Mutating an antibody Fv against ribosomal protein bL20

The target is large ribosomal subunit protein bL20 from Coxiella burnetii: MPRVKRGVTARARHKKVLTKAKGYYGARSRVFRVAKQAVIKAAQYAYRDRKQRKRQFRALWIVRINAAAREHGLSYSRLINGLMKASVAIDRKNLAELAVYDKAAFGKLAEKAKQALGG

The starting Fv, with VH and VL each numbered sequentially: VH: EVQLVESGAEVKKPGSSVKVSCKASGYIFNSYALHWVRQAPGQGLEWMGGILPIIDTAYYAQKFQGRVTITADESTSTAYMELSSLRSEDTAVYYCARTYSGSFGALDVWGQGTTVTVSS VL: QSALTQPASVSGSLGQSVTISCTGTSSDIGRYNGVSWYQQHPGKAPNLMIYENTRLSGVSNRFSGSKSGNTASLTISGLQAEDEADYYCSSRSGIREIVFGGGTKLTVL

Predicted starting complex, target first:
């Protein structure tokens, strides 16, 4: 993370910020304001990137589950509803991993979902 | 109240097998994965395998592949773990544990543990 | 078979804070969205405290989890005598495997 707590003087705080901004700027005093802003911007982008990756992982899970469900004659929504009616406690992350890495187990879950939906 | 109750302690000779049972109550047995974890005296936790009872599908740690069999009986809400070709290093406490909600690897409800002693 | 590295022991005084580390690889902690933390008192089964940096219901807010890269951390603040126990981290490894850290004995001084 970009924050490191440092000593009681302004020079110690300036050195700390410049150390964190290593590789961005050269000149010491006027570069401190620019280096500080660069560190803040980098932290903001890292936060956004983590949130975007989380959404992208969920979307990927749904795509994988949907593709596998269609091989068994179900849409994603019908698979999820069927598993819910069968009281199966498995999250989408683990369901997606079965869809890719254990197709036989996924197929058995799909059949249980069909049975719970009435066929 | 969700509970897992394991079978009693066992004393076994090397080369034999042991079968530990784990009876579940207080929840829908088929809805959750159930796992087996052992702990040798003074040692850490070691995952052996698990089962998805709804589809009767078991998974095993590579170390135990070929020696461990995990099964489930939905009608009695009971899981079983059988370990064959026992050695002295198999002396341990054997736990069954249920997954936390939809998690595959987080174990929120544990049995009391079954002590298995393997000695000549 | 411990793919997750924990210190063998840590200690702290009553009222202080301690941190227990759990270091893995990009194929376990780094790949999956967190670790689980278990507390185990002598003679008892492990008790799940934290999953993916979220405390389970009923777990004191003195316990917190965090992760950075391939290292997860359990921080226990305001140490109490009952916190003296063994602590294990766990993560998924590979497709359907669970791995545990070697365990950390916490001593409260």
């Amino acid at each position: 993370m970009p924050r490191v707590k440092r000593g009681v003087t302004a020079r110690a705080r300036h050195k700390k910020v410049l150390t964190k901004a290593k590789g961005y700027y050269g000149a010491r005093s006027r570069v401190f304001r620019v280096a500080k802003q660069a560190v803040i911007k980098a932290a903001q982008y890292a936060y956004r990137d983590r949130k975007q990756r989380k959404r992208q992982f969920r979307a990927l899970w749904i795509v994988r589950i949907n593709a596998a469900a269609r091989e068994h004659g179900l849409s994603y929504s019908r698979l999820i509803n069927g598993l819910m009616k069968a009281s199966v406690a498995i999250d989408r992350k683990n369901l997606a991993e079965l869809a890719v890495y254990d197709k036989a187990a996924f197929g058995k879950l799909a059949e249980k979902a069909k049975q719970a939906l009435g066929g | 109240e969700v509970q897992l109750v394991e079978s009693g302690a066992e004393v076994k000779k090397p080369g034999s097998s042991v079968k530990v049972s784990c009876k579940a109550s207080g929840y829908i047995f088929n809805s959750y994965a159930l796992h087996w974890v052992r702990q040798a005296p003074g040692q850490g936790l070691e995952w052996m395998g698990g089962i998805l009872p709804i589809i009767d599908t078991a998974y095993y740690a590579q170390k135990f592949q070929g020696r461990v069999t995990i099964t489930a009986d939905e009608s009695t809400s009971t899981a079983y773990m059988e370990l064959s070709s026992l050695r002295s290093e198999d002396t341990a406490v054997y736990y069954c544990a249920r997954t936390y909600s939809g998690s595959f690897g987080a174990l929120d409800v544990w049995g009391q543990g079954t002590t298995v002693t393997v000695s000549s | 078979q411990s793919a997750l590295t924990q210190p063998a022991s840590v200690s702290g005084s009553l009222g202080q804070s301690v941190t227990i580390s759990c270091t893995g690889t990009s194929s376990d902690i780094g790949r999956y969205n967190g670790v689980s933390w278990y507390q185990q008192h002598p003679g008892k089964a492990p008790n799940l405290m934290i999953y993916e940096n979220t405390r389970l219901s009923g777990v004191s807010n003195r316990f917190s989890g965090s992760k950075s890269g391939n290292t997860a951390s359990l921080t226990i603040s305001g140490l109490q005598a009952e916190d003296e126990a063994d602590y294990y981290c766990s993560s998924r490894s590979g497709i359907r495997e669970i791995v545990f850290g070697g365990g950390t004995k916490l001593t409260v001084l």

All structures and effects on binding described here are computed predictions, not measurements.

1. The first mutant changes VH Ile54 to Val, Ile55 to Val, Ser103 to Glu and Phe104 to Gly, and it scores far below the starting design. Originally, VH Ile54 rests against target Val88 and Lys112, VH Ile55 against target Ala105, Lys108 and Leu109, and VH Phe104 against target Asn94. The mutant cannot be placed reliably, so its contacts are unknown. Trimming so much hydrophobic surface is a plausible cause, as is putting an acid near target Asp91. The starting Fv remains the working design.

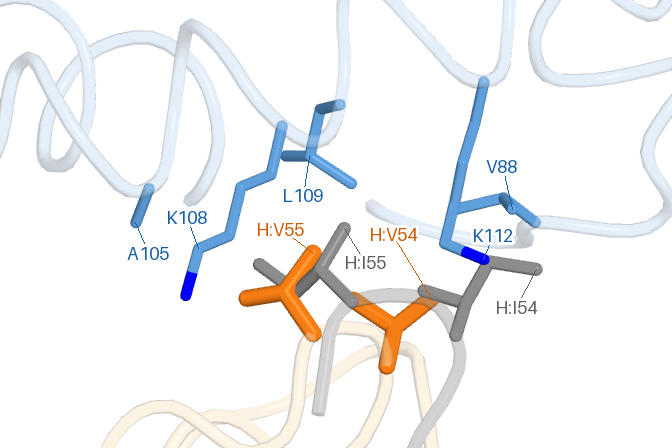
VH Ile54 to Val and Ile55 to Val near target Val88, Ala105, Lys108, Leu109 and Lys112, with old side chains gray, new ones orange and target residues blue. These views use one predicted model apiece and draw its polar contacts as dashes; the discussion ignores those that don't recur across predictions.

2. Combining VH Ile54 to Tyr, Tyr59 to Arg, Ser101 to Ala and Ser103 to Leu ranks worse. Locally, much looks attractive: VH Tyr54 hydrogen-bonds to the backbone of target Lys112, VH Arg59 replaces a hydrogen bond to target Asp102 with a salt bridge, and VH Leu103 meets target Val88 and Ile90. But the Fv shifts, losing the contacts of VH Ser31 and Tyr32 with target Ala89 and of VL Glu52 with target Lys93. Those losses may outweigh the gains.

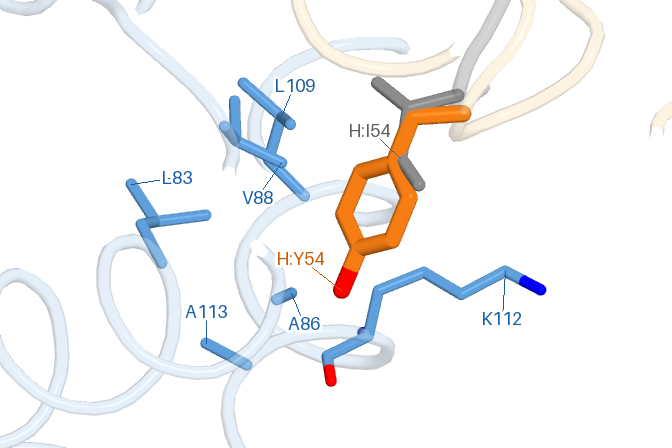
VH Ile54 to Tyr among target Ala86, Val88, Leu109 and Lys112.

3. With VH Ser31 to Gly, Asp56 to Gln and Gly102 to Ala, the ranking hardly moves, and the mutations are dropped. VH Gly31 keeps the backbone hydrogen bond to target Ala89 but lacks serine's bond to target Ser87. In a shifted pose, VH Ala102 touches target Ala89 and Ile90, and its backbone changes partner from target Asp91 to Ala89. VH residue 56 stays out of contact.

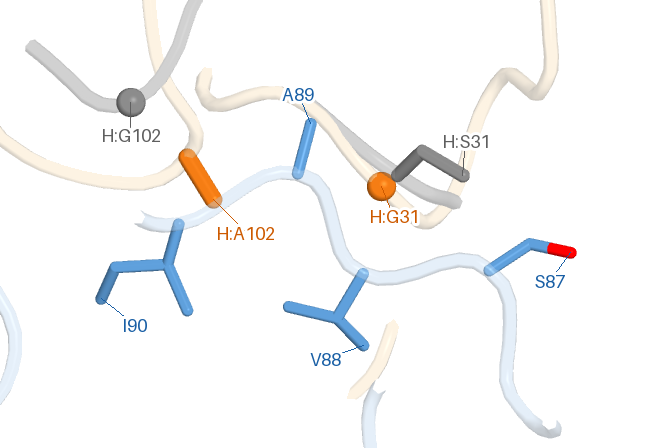
VH Gly102 to Ala and Ser31 to Gly along target Ser87 through Ile90, with the old binder superimposed on the new pose.

4. VH Ser101 to Gly, with VL Asn53 to Gly and Arg92 to Lys, scores far above the working design and replaces it. The mutated sites explain little: VL Lys92 engages target Asn94 and Glu97 as arginine did, VH residue 101 still grazes target Ala89, and VL residue 53 has no partner. The new contacts come from VL Tyr32, which meets target Phe57 and Trp61 and bonds through its backbone to target Lys93. Perhaps the glycines let the loops settle differently, but no single mutation can take the credit.

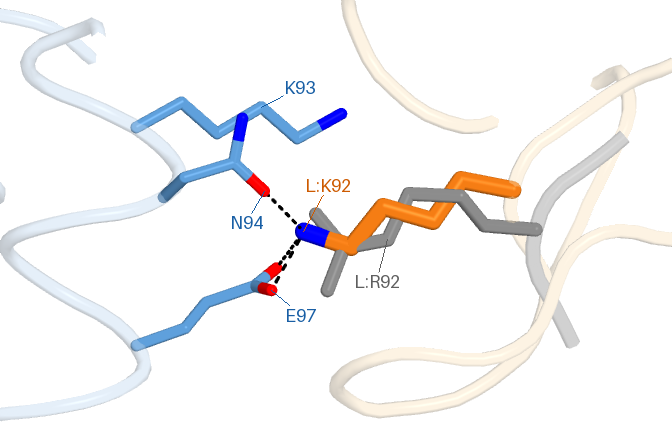
VL Arg92 to Lys beside target Lys93, Asn94 and Glu97.

5. Next come VH Thr57 to Asp and VL Ile95 to Met, which together rank worse. VH Thr57 lay loosely beside target Asp102, Ala105 and Lys108; the aspartate brings its negative charge close to that of target Asp102, a likely penalty. VL Met95 trades target Tyr101 for Glu97, Leu98 and Asp102, and VL Tyr32 loses its recently acquired contacts.

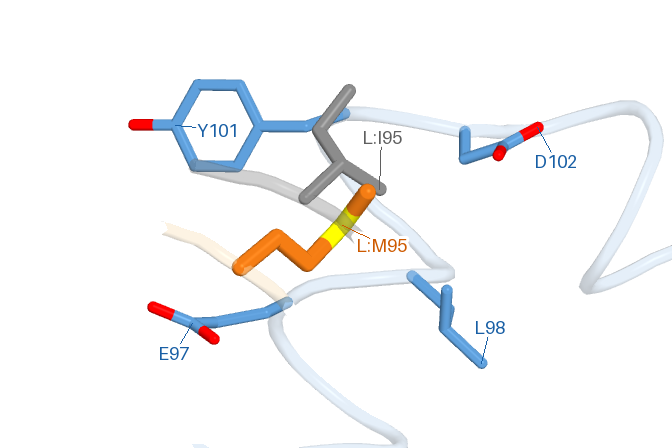
VL Ile95 to Met with target Glu97, Leu98, Tyr101 and Asp102.

6. A mutant with VH Ile54 to Ser, VL Tyr32 to Lys and the reversion VL Lys92 to Arg scores below the working design. The small, polar serine only brushes target Val88 and Lys112, where isoleucine sat snugly. VL Lys32 keeps target Phe57 but loses Lys54 and Trp61, and it approaches the like charge of target Arg53. Either change could hurt, while VL Arg92 still bonds to target Asn94 but makes no salt bridge to target Glu97.

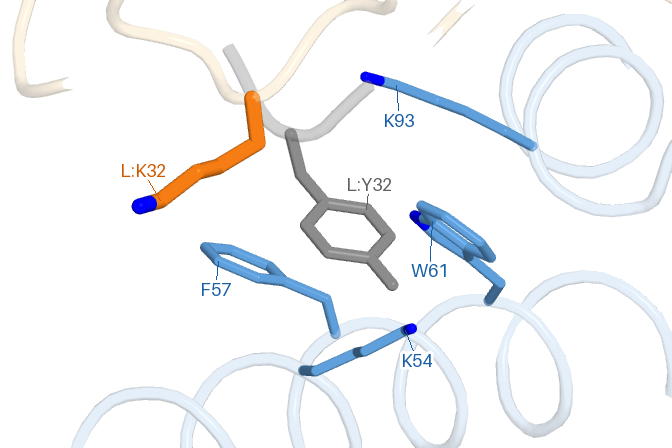
VL Tyr32 to Lys near target Lys54, Phe57, Trp61 and Lys93.

7. VH Gly102 to Lys plus VL Arg96 to Tyr comes out about level and is not kept. The lysine preserves the backbone bond to target Asp91 and adds packing along target Ala89 through Asp91. The tyrosine exchanges a hydrogen bond to target Asn94 for one to Asp102 and leans on target Leu98. Possibly offsetting this, VL Arg31 loses its salt bridge to target Glu97, and VL Tyr32 leaves target Phe57 and Trp61.

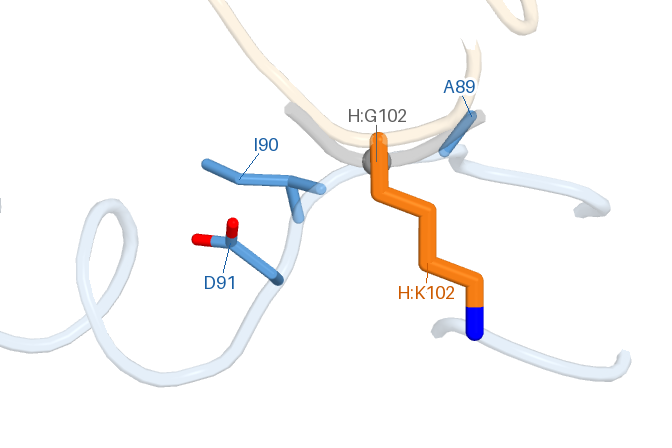
VH Gly102 to Lys alongside target Ala89, Ile90 and Asp91.

8. Changing VH Phe104 to Leu and VL Gly34 to Asp ranks better, giving a new working design. The phenylalanine was by now only skimming target Asn94, whereas leucine fits against both Ile90 and Asn94, so a branched aliphatic chain may suit this spot better than a ring. VL Asp34 brings a complementary charge into light contact with target Lys93. As the pose adjusts, VH Thr57 bonds to target Lys108 and VL Arg31 to target Tyr101. The two mutations' contributions cannot be separated.

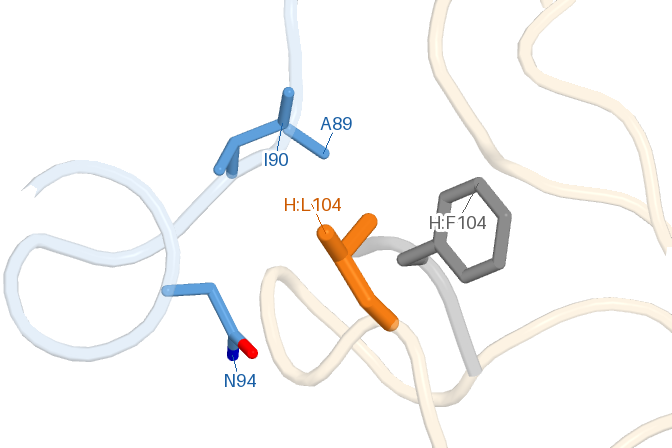
VH Phe104 to Leu beside target Ala89, Ile90 and Asn94.

9. VL Asn33 to Asp and Ile95 to Val make no appreciable difference, so the working design stands. VL Asp33 forms salt bridges with target Arg50 and Lys93, where asparagine just grazed the lysine. The shorter VL Val95 retains target Tyr101 but not Asp102. Meanwhile VH Gly102 and VL Lys92 both lose hydrogen bonds to target Asn94, which may cancel the electrostatic gain.

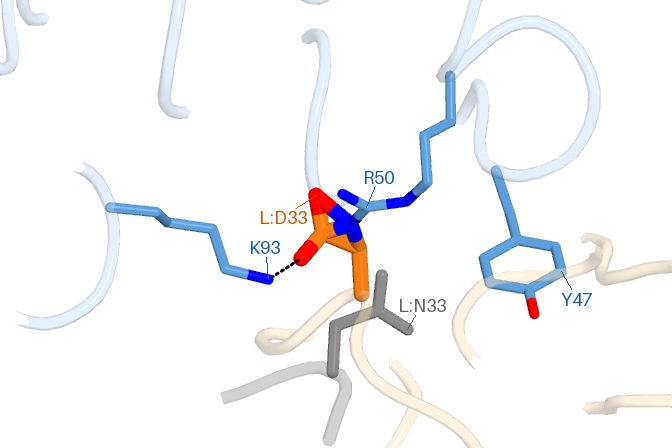
VL Asn33 to Asp with target Tyr47, Arg50 and Lys93.

10. Pairing VL Asn33 to Asp with VH Gly105 to Thr also scores about even and is set aside. This time the pose shifts and the aspartate merely brushes target Arg53, so its earlier salt bridges look undependable. VH residue 105 has no lasting contact in either form. VH Ile54 regains target Val88, while VH Tyr59 loses its hydrogen bond to target Asp102.

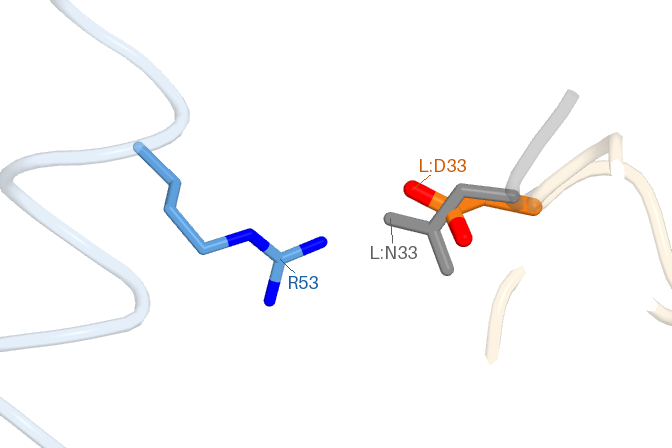
VL Asn33 to Asp near target Arg53.

11. VH Thr99 to Val, together with VL Thr54 to Asn, Leu56 to Met and Ile95 to Val, ranks far worse. VL residue 54, previously free, now bonds to the backbone of target Lys5, Arg6 and Gly7, while VH Val99 and VL Met56 remain off the interface. VL Val95 keeps only target Tyr101. The Fv moves, taking VH Leu104 off target Ile90, VL Arg31 off target Tyr101 and VL Tyr32 off target Glu97. Contact with the target's N-terminus seems poor compensation for disturbing the main site.

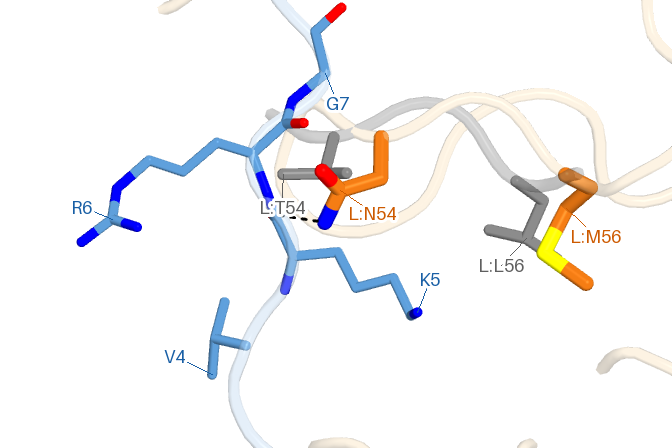
VL Thr54 to Asn and Leu56 to Met with target Val4 through Gly7.

12. With VL Asp28 to Asn, Thr54 to Asn and Ile95 to Val, the result is essentially a tie, and nothing is carried forward. Neither asparagine holds on to the target here. VL Val95 lies against target Glu97, Leu98 and Tyr101 instead of Tyr101 and Asp102, and VH Leu104 also reaches target Leu98. The packing appears redistributed without being improved.

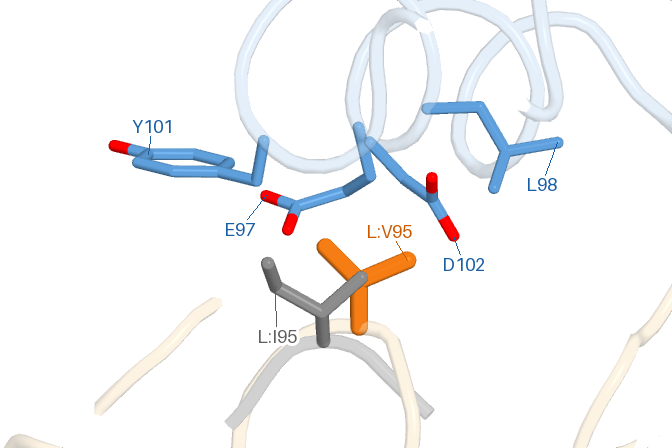
VL Ile95 to Val among target Glu97, Leu98, Tyr101 and Asp102.

13. VH Thr99 to Val and Gly105 to Thr, plus VL Ile95 to Val, rank alongside the working design without displacing it. Neither VH site makes a stable contact, and VL Val95 again covers target Glu97, Leu98 and Tyr101. A change of pose brings VH Ile28, Leu52 and Ile54 onto target Ser87, Ile90 and Val88, respectively. In an apparently even trade, VH Thr57 and Tyr59 lose their hydrogen bonds to target Lys108 and Asp102.

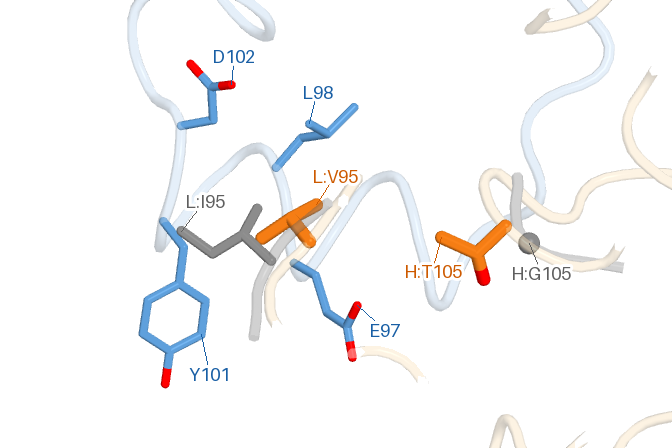
VL Ile95 to Val and VH Gly105 to Thr, shown with target Glu97, Leu98, Tyr101 and Asp102.

14. Mutating VH Ile54 to Trp and Leu104 to Gln scores far below the working design. The indole lies on target Val88 and Leu109 rather than Lys112. The glutamine keeps leucine's neighbours, target Ile90 and Asn94, and adds a bond to the backbone of target Ala89. The Fv is displaced, however, breaking hydrogen bonds from VH Gly102 to target Asn94 and from VL Arg31 to target Tyr101. Tryptophan's bulk or the cost of burying a polar amide could be responsible.

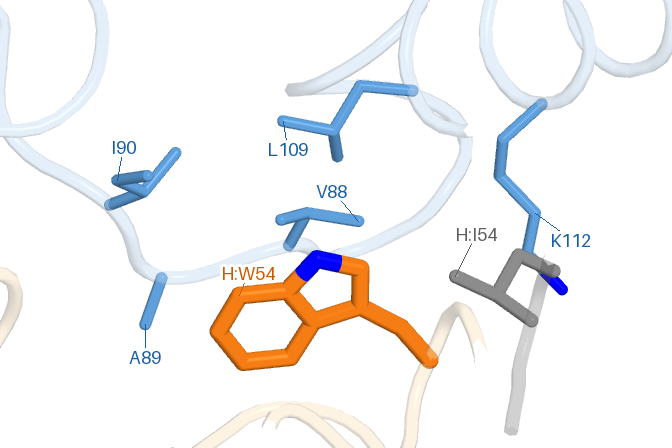
VH Ile54 to Trp near target Val88, Leu109 and Lys112.

15. VH Ile55 to Ala and Ser103 to Lys, with VL Glu52 to Gln and Lys92 to Asp, leave the ranking about unchanged and are not adopted. VH Ala55 no longer reaches target Leu109, VL Gln52 gives up the salt bridge to target Lys93, and VL Asp92 lets go of target Asn94. In the altered pose, a salt bridge from VH Lys103 to target Asp91 and a bond from the VH Ala55 backbone to target Lys108 may make up the difference.

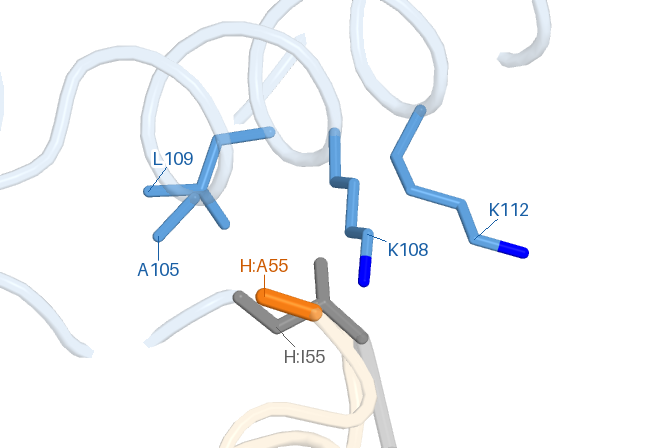
VH Ile55 to Ala beside target Ala105, Lys108, Leu109 and Lys112.

16. VL Asp28 to Asn and Ile95 to Val score on a par with the working design, which stays. VL Asn28 has no partner, and VL Val95 keeps target Tyr101 while exchanging Asp102 for Glu97. This is mutant 12 without VL Thr54 to Asn, so that mutation seems to matter little in this background.

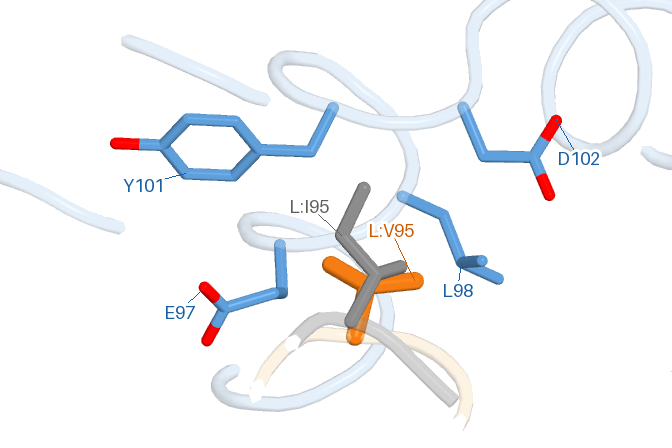
VL Ile95 to Val with target Glu97, Leu98, Tyr101 and Asp102.

17. The combination of VL Thr54 to Asn, Leu56 to Met, Ile95 to Val and Arg96 to Met ranks slightly better and becomes the working design. Of these, only VL Val95 engages the target, moving from Tyr101 and Asp102 onto the hydrophobic Leu98 as the pose shifts. VL Tyr32 loses target Glu97, and VL Glu52 its salt bridge to target Lys93, so the contacts do not readily explain the small gain. Three of these mutations also appeared in mutant 11, a reminder of how much context matters.

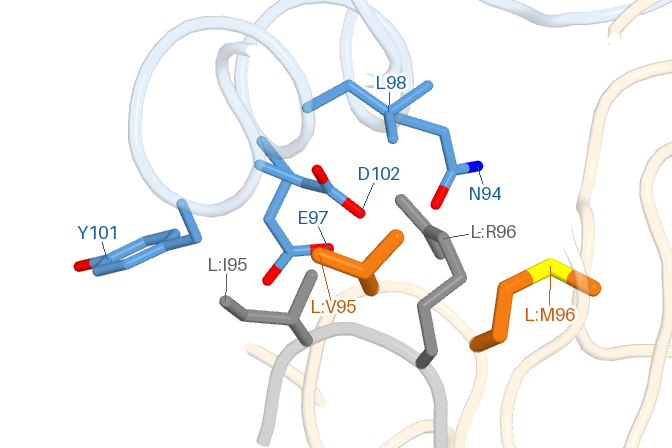
VL Ile95 to Val and Arg96 to Met near target Asn94, Glu97, Leu98, Tyr101 and Asp102.

18. Adding VH Thr99 to Val, VH Gly105 to Thr and VL Ser93 to Ala scores much the same, and the working design is retained. None of these positions touches the target consistently, before or after. Elsewhere, VH Ile28 and Ile54 pick up target Ser87 and Val88, and VL Tyr32 bonds to target Glu97, without evident benefit.

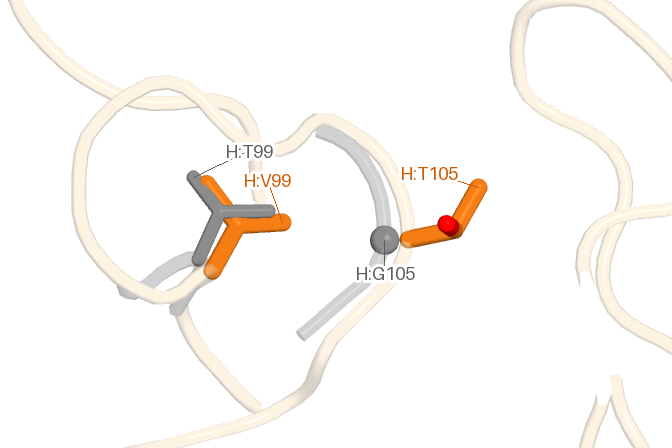
VH Thr99 to Val and Gly105 to Thr, with no target residue near enough to show.

The best design overall is mutant 17, which accumulates the mutations of mutants 4, 8 and 17. It ranks far better than the starting Fv, and its interface is predicted with confidence.

Its sequence: VH: EVQLVESGAEVKKPGSSVKVSCKASGYIFNSYALHWVRQAPGQGLEWMGGILPIIDTAYYAQKFQGRVTITADESTSTAYMELSSLRSEDTAVYYCARTYGGSLGALDVWGQGTTVTVSS VL: QSALTQPASVSGSLGQSVTISCTGTSSDIGRYNDVSWYQQHPGKAPNLMIYEGNRMSGVSNRFSGSKSGNTASLTISGLQAEDEADYYCSSKSGVMEIVFGGGTKLTVL

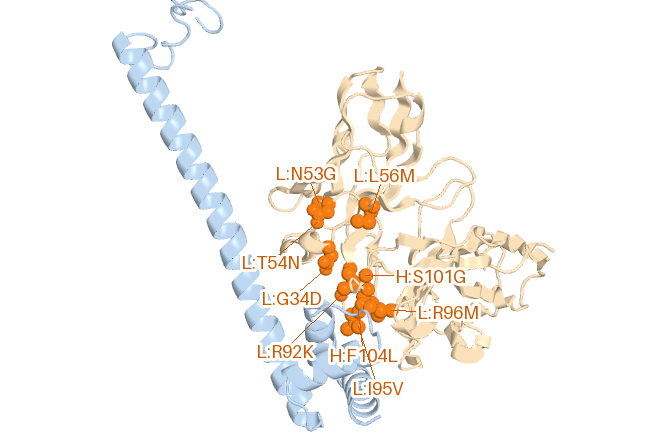
The whole final complex, with the target pale blue, the Fv pale orange and side chains that differ from the start as orange spheres.

The predictions favor a binder that holds the target loop from Ser87 to Asp91 by its backbone and covers the adjoining helices with medium-sized aliphatic side chains. VH Ser31 and Gly102 supply the hydrogen bonds to that loop, with VH Tyr32 resting on target Ala89. VH Ile54 and Ile55 cover the helix from target Ala105 to Lys112, VH Leu104 fits against target Ile90 and Asn94, and VL Val95 meets target Leu98.

Around this packing, the preferred side chains match the target's polar groups. Hydroxyls at VH Thr57 and Tyr59 bond to target Lys108 and Asp102, and the acidic VL Asp34 pairs with target Lys93. The basic VL Arg31 and Lys92 pair with target Glu97, the lysine also bonding to target Asn94, although mutant 15 suggests that losses at VL Lys92 and VH Ile55 can be compensated.

The predictions argue against replacing VH Ile54, since every mutant with a smaller or aromatic residue there ranks worse, though always in the company of other mutations. With the same caveat, they disfavor glycine or glutamine at VH residue 104, an acid at VH residue 57 beside target Asp102, and lysine at VL residue 32 beside target Arg53. Extra contacts often bring no gain in predicted binding, so each is best weighed against what the rest of the interface gives up.